Designing a minibinder against a Rhizobacter Hpt domain-containing protein

The target was an Hpt domain-containing protein from an unclassified Rhizobacter.

Target sequence: MNFPKVTFDTRRALADFDGDADSIAKVLLAFLEDLDTGRTALEDAPARGRAAYAAVLHELANSLESIWCFDAGRRVREIERSCHGGEVLDTVLVQHEVTQLLEAAADGAREWLRQRFS

Starting binder sequence: MSEKEELKKFYEEIKKDVSKLDSSKDPEKDAEKIIKKVRSFIKKHPEPDGGILFIYRWLRGDIKDPEKRKELLKELNELLDNYIKNV

The predicted pose of the binder on its target:
């Protein structure tokens, strides 16, 4: 079921809110409103050390799951666990992958909101 | 009751519920009940406070992970304390 790189469990979203698309939209808009803060935190975190990086990844994974983007959230949690496990991380590749997941989720959230209004 | 008083009371209720998860016999089920309260608050309010939406994100995260639940609950309580103080 994961044909695109980022997928949304829209059935779960409707079930969570009893079909109330307006409430789903409130959650999606909150994610988009916080997006610049998340990007900045991700950019700044590697310079602050591995523990700070893991904390930012933890919060980003929570944000992705909150908009029903479970596969992307799960991938970010895998990366977070690698930080905790002491594995060598290629920060450039990790930054690229997490940024791609975040931006794909933002694009999907905007498309979901557009479909609601159309 | 003012919207600020209603919000503060809701945060205090959620904090009590989260604090009970540590001794819960079925923490996953009790966490889901908390999530449902937060969803109901979101549905009820046309522009829910950003703190409510942030707590919703946190509750939807790894609260169901039994290995990490204790540390997650500590983090949630600290967040709720901050939101209660800043209402």
């Amino acid at each position: 079921m994961n044909f695109p790189k980022v997928t949304f469990d829209t059935r779960r979203a409707l079930a969570d809110f009893d079909g109330d698309a307006d409430s789903i939209a409130k959650v999606l808009l909150a994610f988009l409103e916080d997006l610049d803060t998340g990007r900045t935190a991700l950019e700044d975190a590697p310079a602050r050390g591995r523990a700070a990086y893991a904390a930012v990844l933890h919060e980003l994974a929570n944000s992705l799951e909150s908009i029903w983007c479970f596969d992307a959230g799960r991938r970010v949690r895998e990366i977070e666990r690698s930080c905790h496990g002491g594995e060598v991380l290629d920060t450039v590749l990790v930054q690229h992958e997490v940024t791609q997941l975040l931006e794909a989720a933002a694009d999907g959230a905007r498309e979901w909101l557009r479909q609601r209004f159309s | 009751m003012s919207e600020k008083e209603e919000l503060k009371k809701f945060y205090e209720e959620i904090k009590k519920d989260v604090s009970k998860l540590d001794s819960s016999k079925d923490p996953e089920k009790d966490a889901e009940k908390i999530i449902k309260k937060v969803r109901s608050f979101i549905k009820k309010h046309p522009e829910p406070d950003g703190g409510i939406l942030f707590i919703y994100r946190w509750l939807r995260g790894d609260i169901k992970d039994p290995e990490k639940r204790k540390e997650l609950l500590k983090e949630l309580n600290e967040l709720l304390d901050n939101y209660i103080k800043n209402v």

All structures here were predicted, and every outcome was computed from their interfaces rather than measured.

We began with R39Q. Arg39, on the binder's second helix, lay against the target's Asp16 and Phe17 and formed a salt bridge with Asp16, though it also sat near the positive Arg12. The predicted call was reduced binding. The variant could not be placed reliably on the target, so the starting design stayed. Perhaps this version of the interface depended on the charge pair.

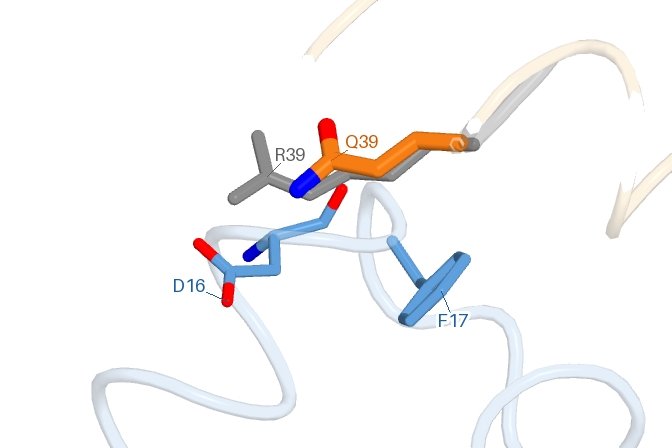
R39Q near target Asp16 and Phe17, with the old side chain gray, the new one orange and target residues blue. Each close-up shows one of several predicted models, with close polar atoms joined by dashes; only those that persist from model to model count as bonds in the text.

Next came W58K, on the third helix, where the tryptophan rested on the target's His58 and Glu59. Bearing this change, the binder was predicted to bind more strongly. Lys58 formed a salt bridge with Glu59, while binder Arg60 moved away from target Arg12 and hydrogen-bonded to the backbone of Glu65 and Ser66. A flexible, positive side chain probably suited the acidic neighbor better than a bulky ring. This became the best design so far.

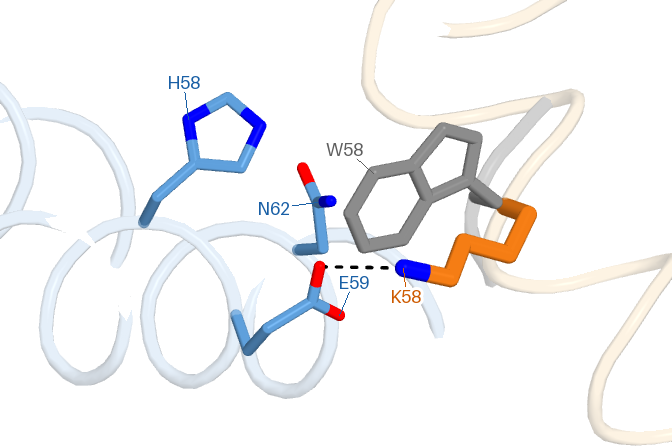
W58K beside target His58, Glu59 and Asn62.

Y11F/F54Y removed a hydroxyl from the first helix and added one to the third, at positions with no lasting target contact. Engineered into the best design so far, the pair left predicted binding about the same. Phe11 made no steady contact and Tyr54 only grazed the target's Glu59, so there was probably little to gain or lose. Neither was kept.

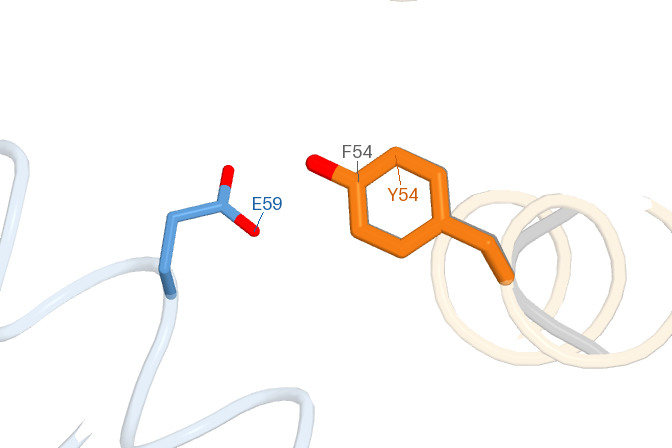
F54Y near target Glu59.

R57L replaced an arginine that formed a salt bridge with the target's Asp34 and lay along Asn62, Ser63 and Ser66. What it did to predicted binding was weaken it greatly. Leucine touched only Ser66, including through a backbone hydrogen bond, and binder Arg60 lost its bond to target Glu65. A branched hydrocarbon was probably a poor match for this polar patch, and Arg57 stayed.

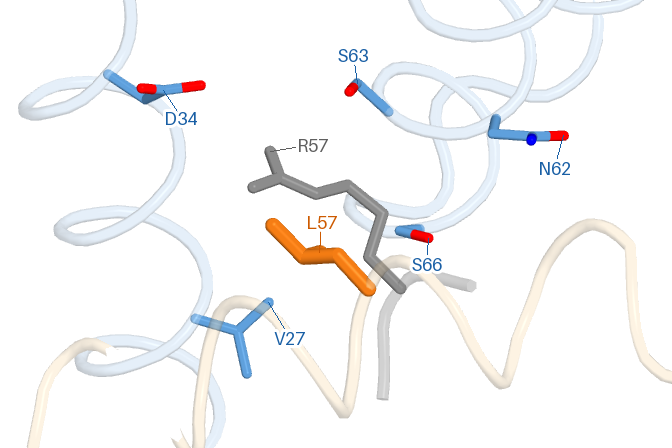
R57L among target Val27, Asp34, Asn62, Ser63 and Ser66.

G61P altered a third-helix glycine whose backbone hydrogen-bonded to the target's Arg77. Given this change, the binder was expected to bind worse. Proline leaned on target Asn62 instead, and binder Arg60 lost its hold on Glu65 and Ser66 and returned toward Arg12. The rigid ring may have distorted the local backbone, so the glycine was retained.

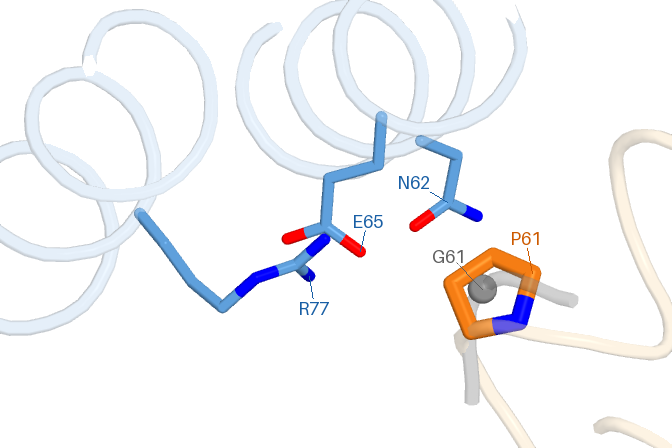
G61P with target Asn62, Glu65 and Arg77.

R39Q/R60P removed two arginines, both salt-bridged to the target's Asp16. Arg39 also touched Phe17, while Arg60 bonded to the backbone of Glu65 and Ser66 and rested on Ser66 and Trp68. The pair was expected to strengthen the complex greatly. Gln39 still lay against Asp16 and Phe17, and Pro60 had no steady contact. Binder Asp62 gained a hydrogen bond to target Asn62, and one close approach between like charges vanished while two appeared.

These contacts did not readily explain so large a gain. R39Q had done worse alone, but that was before W58K, and R60P was never tried alone, so neither change could take the credit. Both joined W58K in the best design so far.

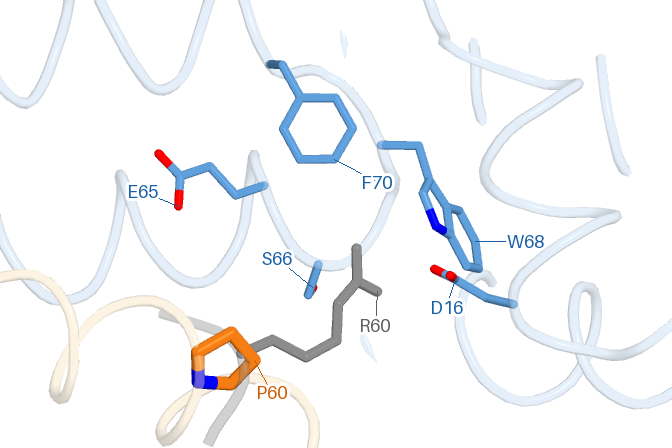
R60P with target Asp16, Glu65, Ser66, Trp68 and Phe70.

We then looked at L53F/Y56V. Binder Leu53 sat on the target's Val27 and Ala30, and Tyr56 on Phe17 and Val27. The predicted call was sharply reduced binding. No dependable bound arrangement emerged, and the pair was dropped. Enlarging one side chain while shrinking its neighbor may have spoiled the fit to this hydrophobic patch.

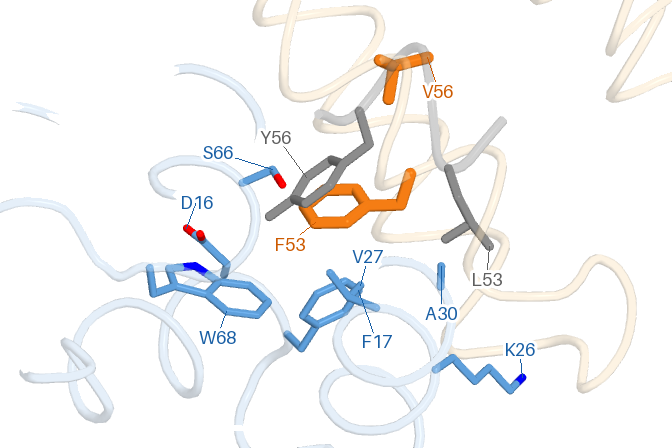
L53F/Y56V with target Asp16, Phe17, Lys26, Val27, Ala30, Ser66 and Trp68.

K58R exchanged the lysine paired with the target's Glu59 for another positive residue. With this substitution, the binder was predicted to bind far less strongly. Arginine kept the salt bridge, but binder Ile42 stopped pressing on target Lys26 and Leu53 left Val27, despite new contacts elsewhere. The larger head group may have nudged the binder out of place, suggesting that charge alone was not enough. Lysine stayed.

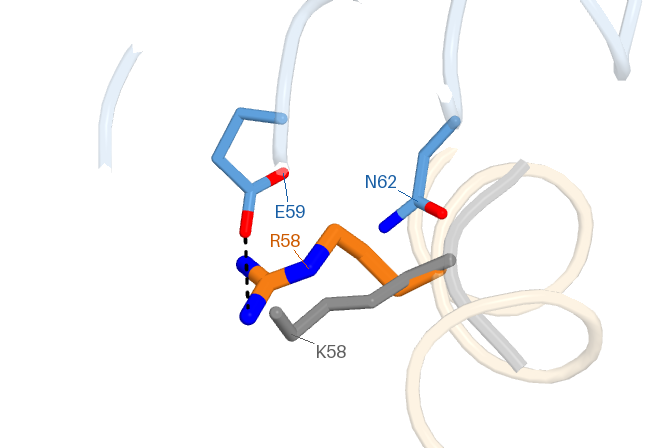
K58R beside target Glu59 and Asn62.

K58Y put an aromatic ring in place of that same salt-bridging lysine. Introduced into the best design so far, it loosened predicted binding greatly and was set aside. Tyrosine lay on the target's Glu59 and Asn62 without a charge pair, and binder Leu53 again lost Val27. Together with tryptophan and arginine, it suggested that this site preferred a slim, positive side chain.

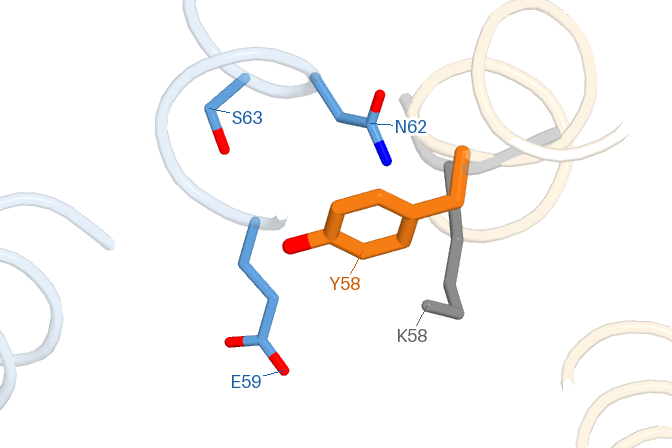
K58Y beside target Glu59, Asn62 and Ser63.

K68R lay on the binder's fourth helix, where the lysine touched the target's His84. What it did to predicted binding was leave it roughly as it was. Arginine merely brushed target His58, Glu80 and His84, as might be expected at a tolerant edge of the interface. The change was not carried forward.

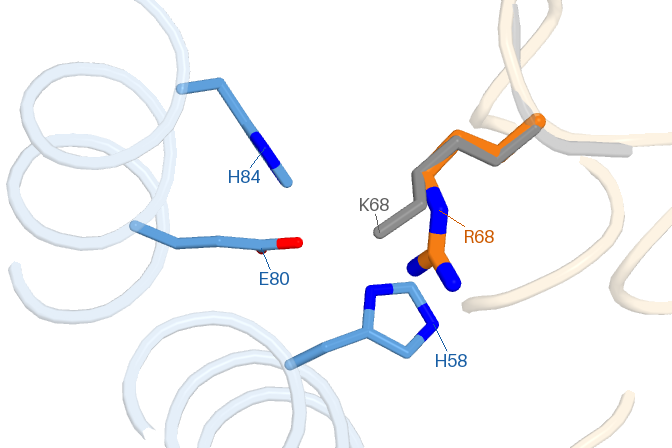
K68R near target His58, Glu80 and His84.

Q39A/R57F shortened the glutamine lying on the target's Asp16 and Phe17 and replaced the arginine paired with Asp34. Given both, the binder was expected to bind far worse. Its position on the target became uncertain, and the pair was discarded. Lost packing at 39, a nonpolar ring at 57, or both could have been responsible.

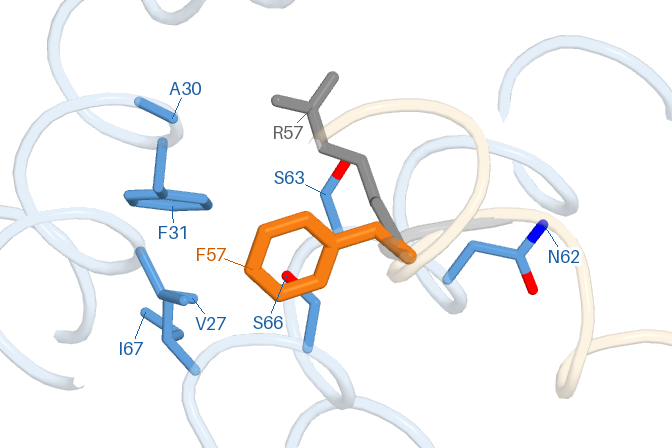
R57F, overlaid on the earlier design's pose, with target Val27, Ala30, Phe31, Asn62, Ser63, Ser66 and Ile67.

R57Y/E67F again replaced the arginine that reached the target's Asp34, along with a loop glutamate that had no regular target contact. The pair was expected to weaken the complex greatly. There was no trustworthy placement to inspect, and neither change was kept. A rigid ring at 57 was the likelier cause, although the new phenylalanine could have contributed.

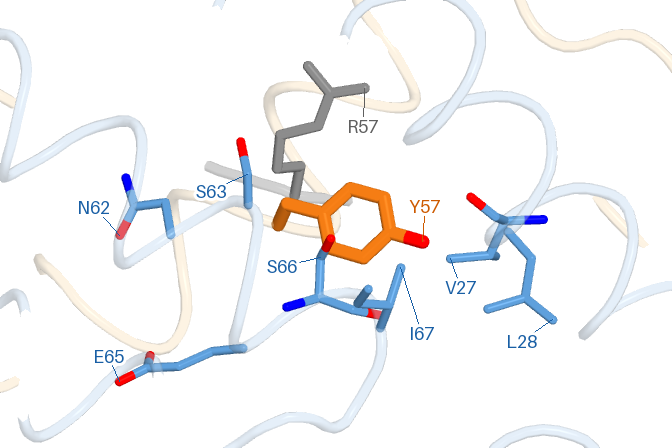
R57Y, overlaid on the earlier design's pose, with target Val27, Leu28, Asn62, Ser63, Glu65, Ser66 and Ile67.

Next we looked at P48T/D62L. Binder Pro48 rested on the target's Lys26, while Asp62 hydrogen-bonded to target His58 and Asn62 and sat near the like-charged Glu59. The predicted call was much reduced binding. Thr48 hydrogen-bonded to Lys26, but Leu62 made no steady contact, and binder Ile42 and Leu72 lost packing on Lys26 and His58, respectively. Losing the aspartate's bonds or loosening the proline loop may have outweighed any relief from repulsion. Both original residues stayed.

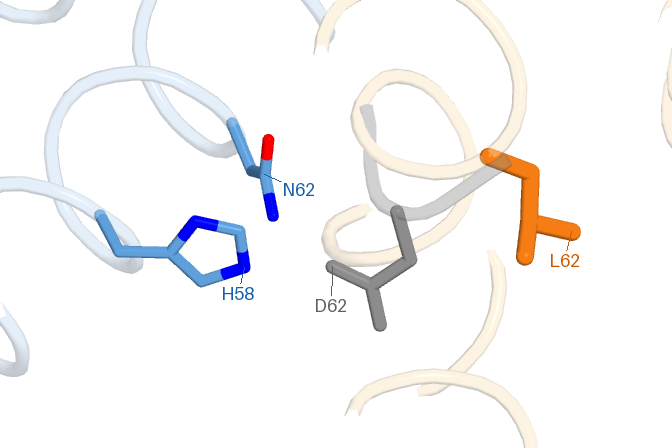
D62L with target His58 and Asn62.

R57Q/K68L removed two positive charges, the arginine paired with the target's Asp34 and the lysine on His84. Bearing both changes, the binder was predicted to bind with about the same strength. Gln57 touched only target Ser66, and Leu68 just skimmed His84. The Asp34 salt bridge therefore seemed dispensable here, perhaps because glutamine was still flexible and polar, though compensation by Leu68 could not be excluded. The best design so far was unchanged.

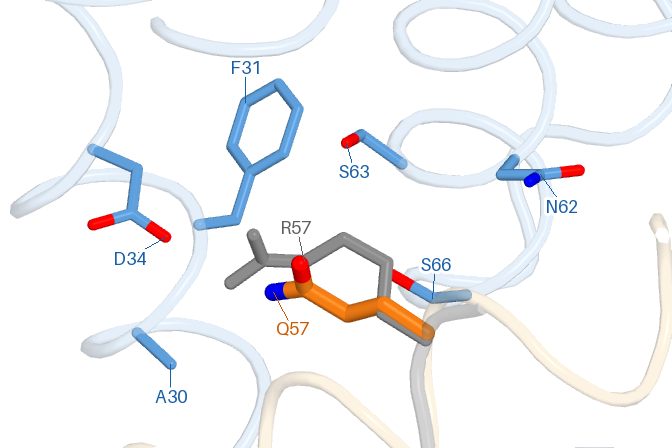
R57Q among target Ala30, Phe31, Asp34, Asn62, Ser63 and Ser66.

R57Y/K64A replaced the same Asp34-bound arginine and trimmed a binder lysine that had no consistent target contact. Built into the best design so far, the pair loosened predicted binding greatly and was dropped. Again, the binder could not be positioned with confidence. Every variant with a ring at 57 had behaved this way, which pointed to that position, although each also carried another change.

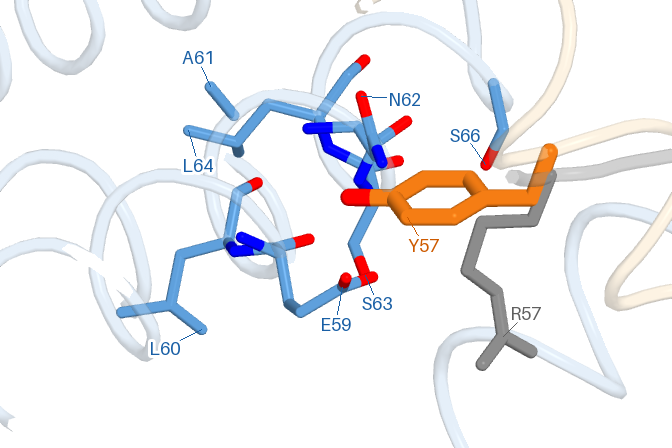
R57Y, overlaid on the earlier design's pose, with target Glu59, Leu60, Ala61, Asn62, Ser63, Leu64 and Ser66.

D65H changed a binder loop aspartate that sat close to the target's similarly charged Glu80. What it did to predicted binding was weaken it. Histidine removed that pairing and rested on target His58, so the contacts did not explain the loss. The aspartate may have helped shape its own loop, and it stayed.

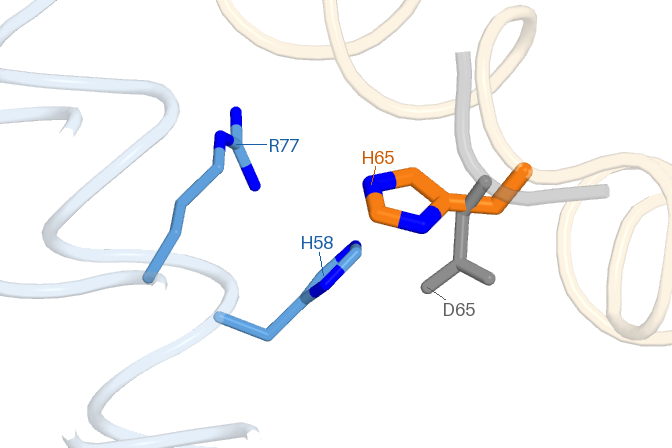
D65H with target His58 and Arg77.

Y56F removed just the hydroxyl from the tyrosine lying on the target's Phe17 and Val27. Given this change, the binder was expected to bind far worse. No reliable complex was obtained, and tyrosine was retained. The ring alone apparently did not suffice, though the tyrosine's contacts did not reveal what its hydroxyl contributed.

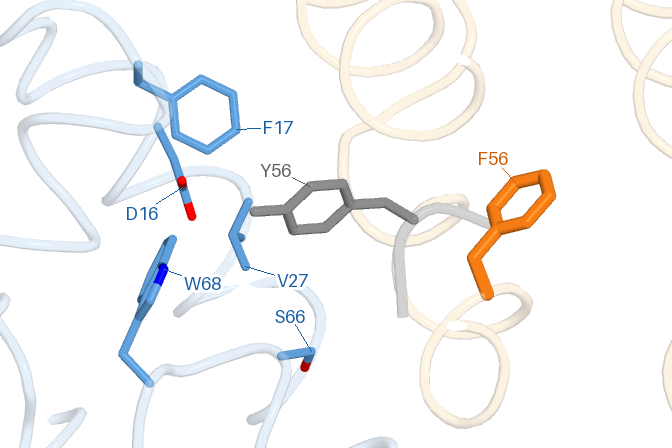
Y56F, overlaid on the earlier design's pose, with target Asp16, Phe17, Val27, Ser66 and Trp68.

L53Y/Y56I changed the leucine on the target's Val27 and Ala30 and the tyrosine on Phe17 and Val27. The pair was expected to weaken the complex greatly. Tyr53 took over Phe17 and Val27 but did not hold Ala30, while Ile56 made no lasting contact. One ring probably could not do the work of two well-fitted side chains, and neither change was kept.

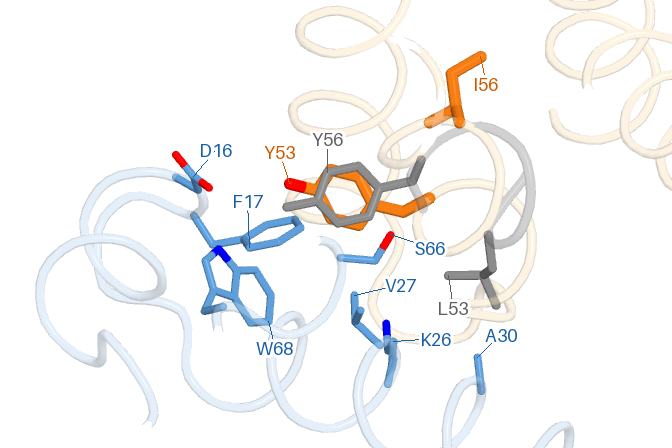
L53Y/Y56I with target Asp16, Phe17, Lys26, Val27, Ala30, Ser66 and Trp68.

The best design overall carried R39Q/W58K/R60P. It had a confidently modelled interface and was predicted to bind far better than the starting design.

Final binder sequence: MSEKEELKKFYEEIKKDVSKLDSSKDPEKDAEKIIKKVQSFIKKHPEPDGGILFIYRKLPGDIKDPEKRKELLKELNELLDNYIKNV

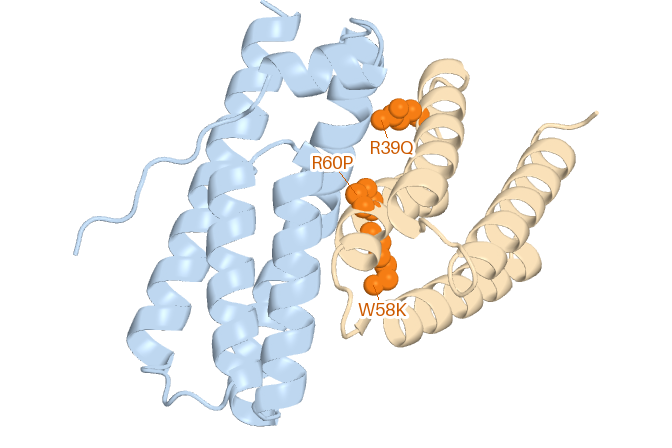
The whole final complex, with the target pale blue, the binder pale orange and the side chains that differ from the start as orange spheres.

For this target, the predictions favored covering the hydrophobic patch of Phe17, Val27 and Ala30 with the binder's Leu53 and Tyr56, hydroxyl included. Beside them, binder Gln39, Ile42 and Lys43 also lay on Phe17, with Lys43 pairing with target Asp18, while Ile42, His45 and Pro48 held target Lys26. Gln39 was favored in the company of Pro60 and Lys58.

On the polar side, the predictions favored lysine at 58 facing the target's Glu59, and a flexible, polar residue at 57, either arginine or possibly glutamine. They also favored keeping the binder's Gly61, Asp65 and probably Asp62, while positions 11, 54 and 68 seemed to tolerate the changes tried. They argued against leucine or rings at 57, bulkier residues at 58 and rearranging the pair at 53 and 56. Keeping a salt bridge or removing a repulsion did not by itself ensure better predicted binding.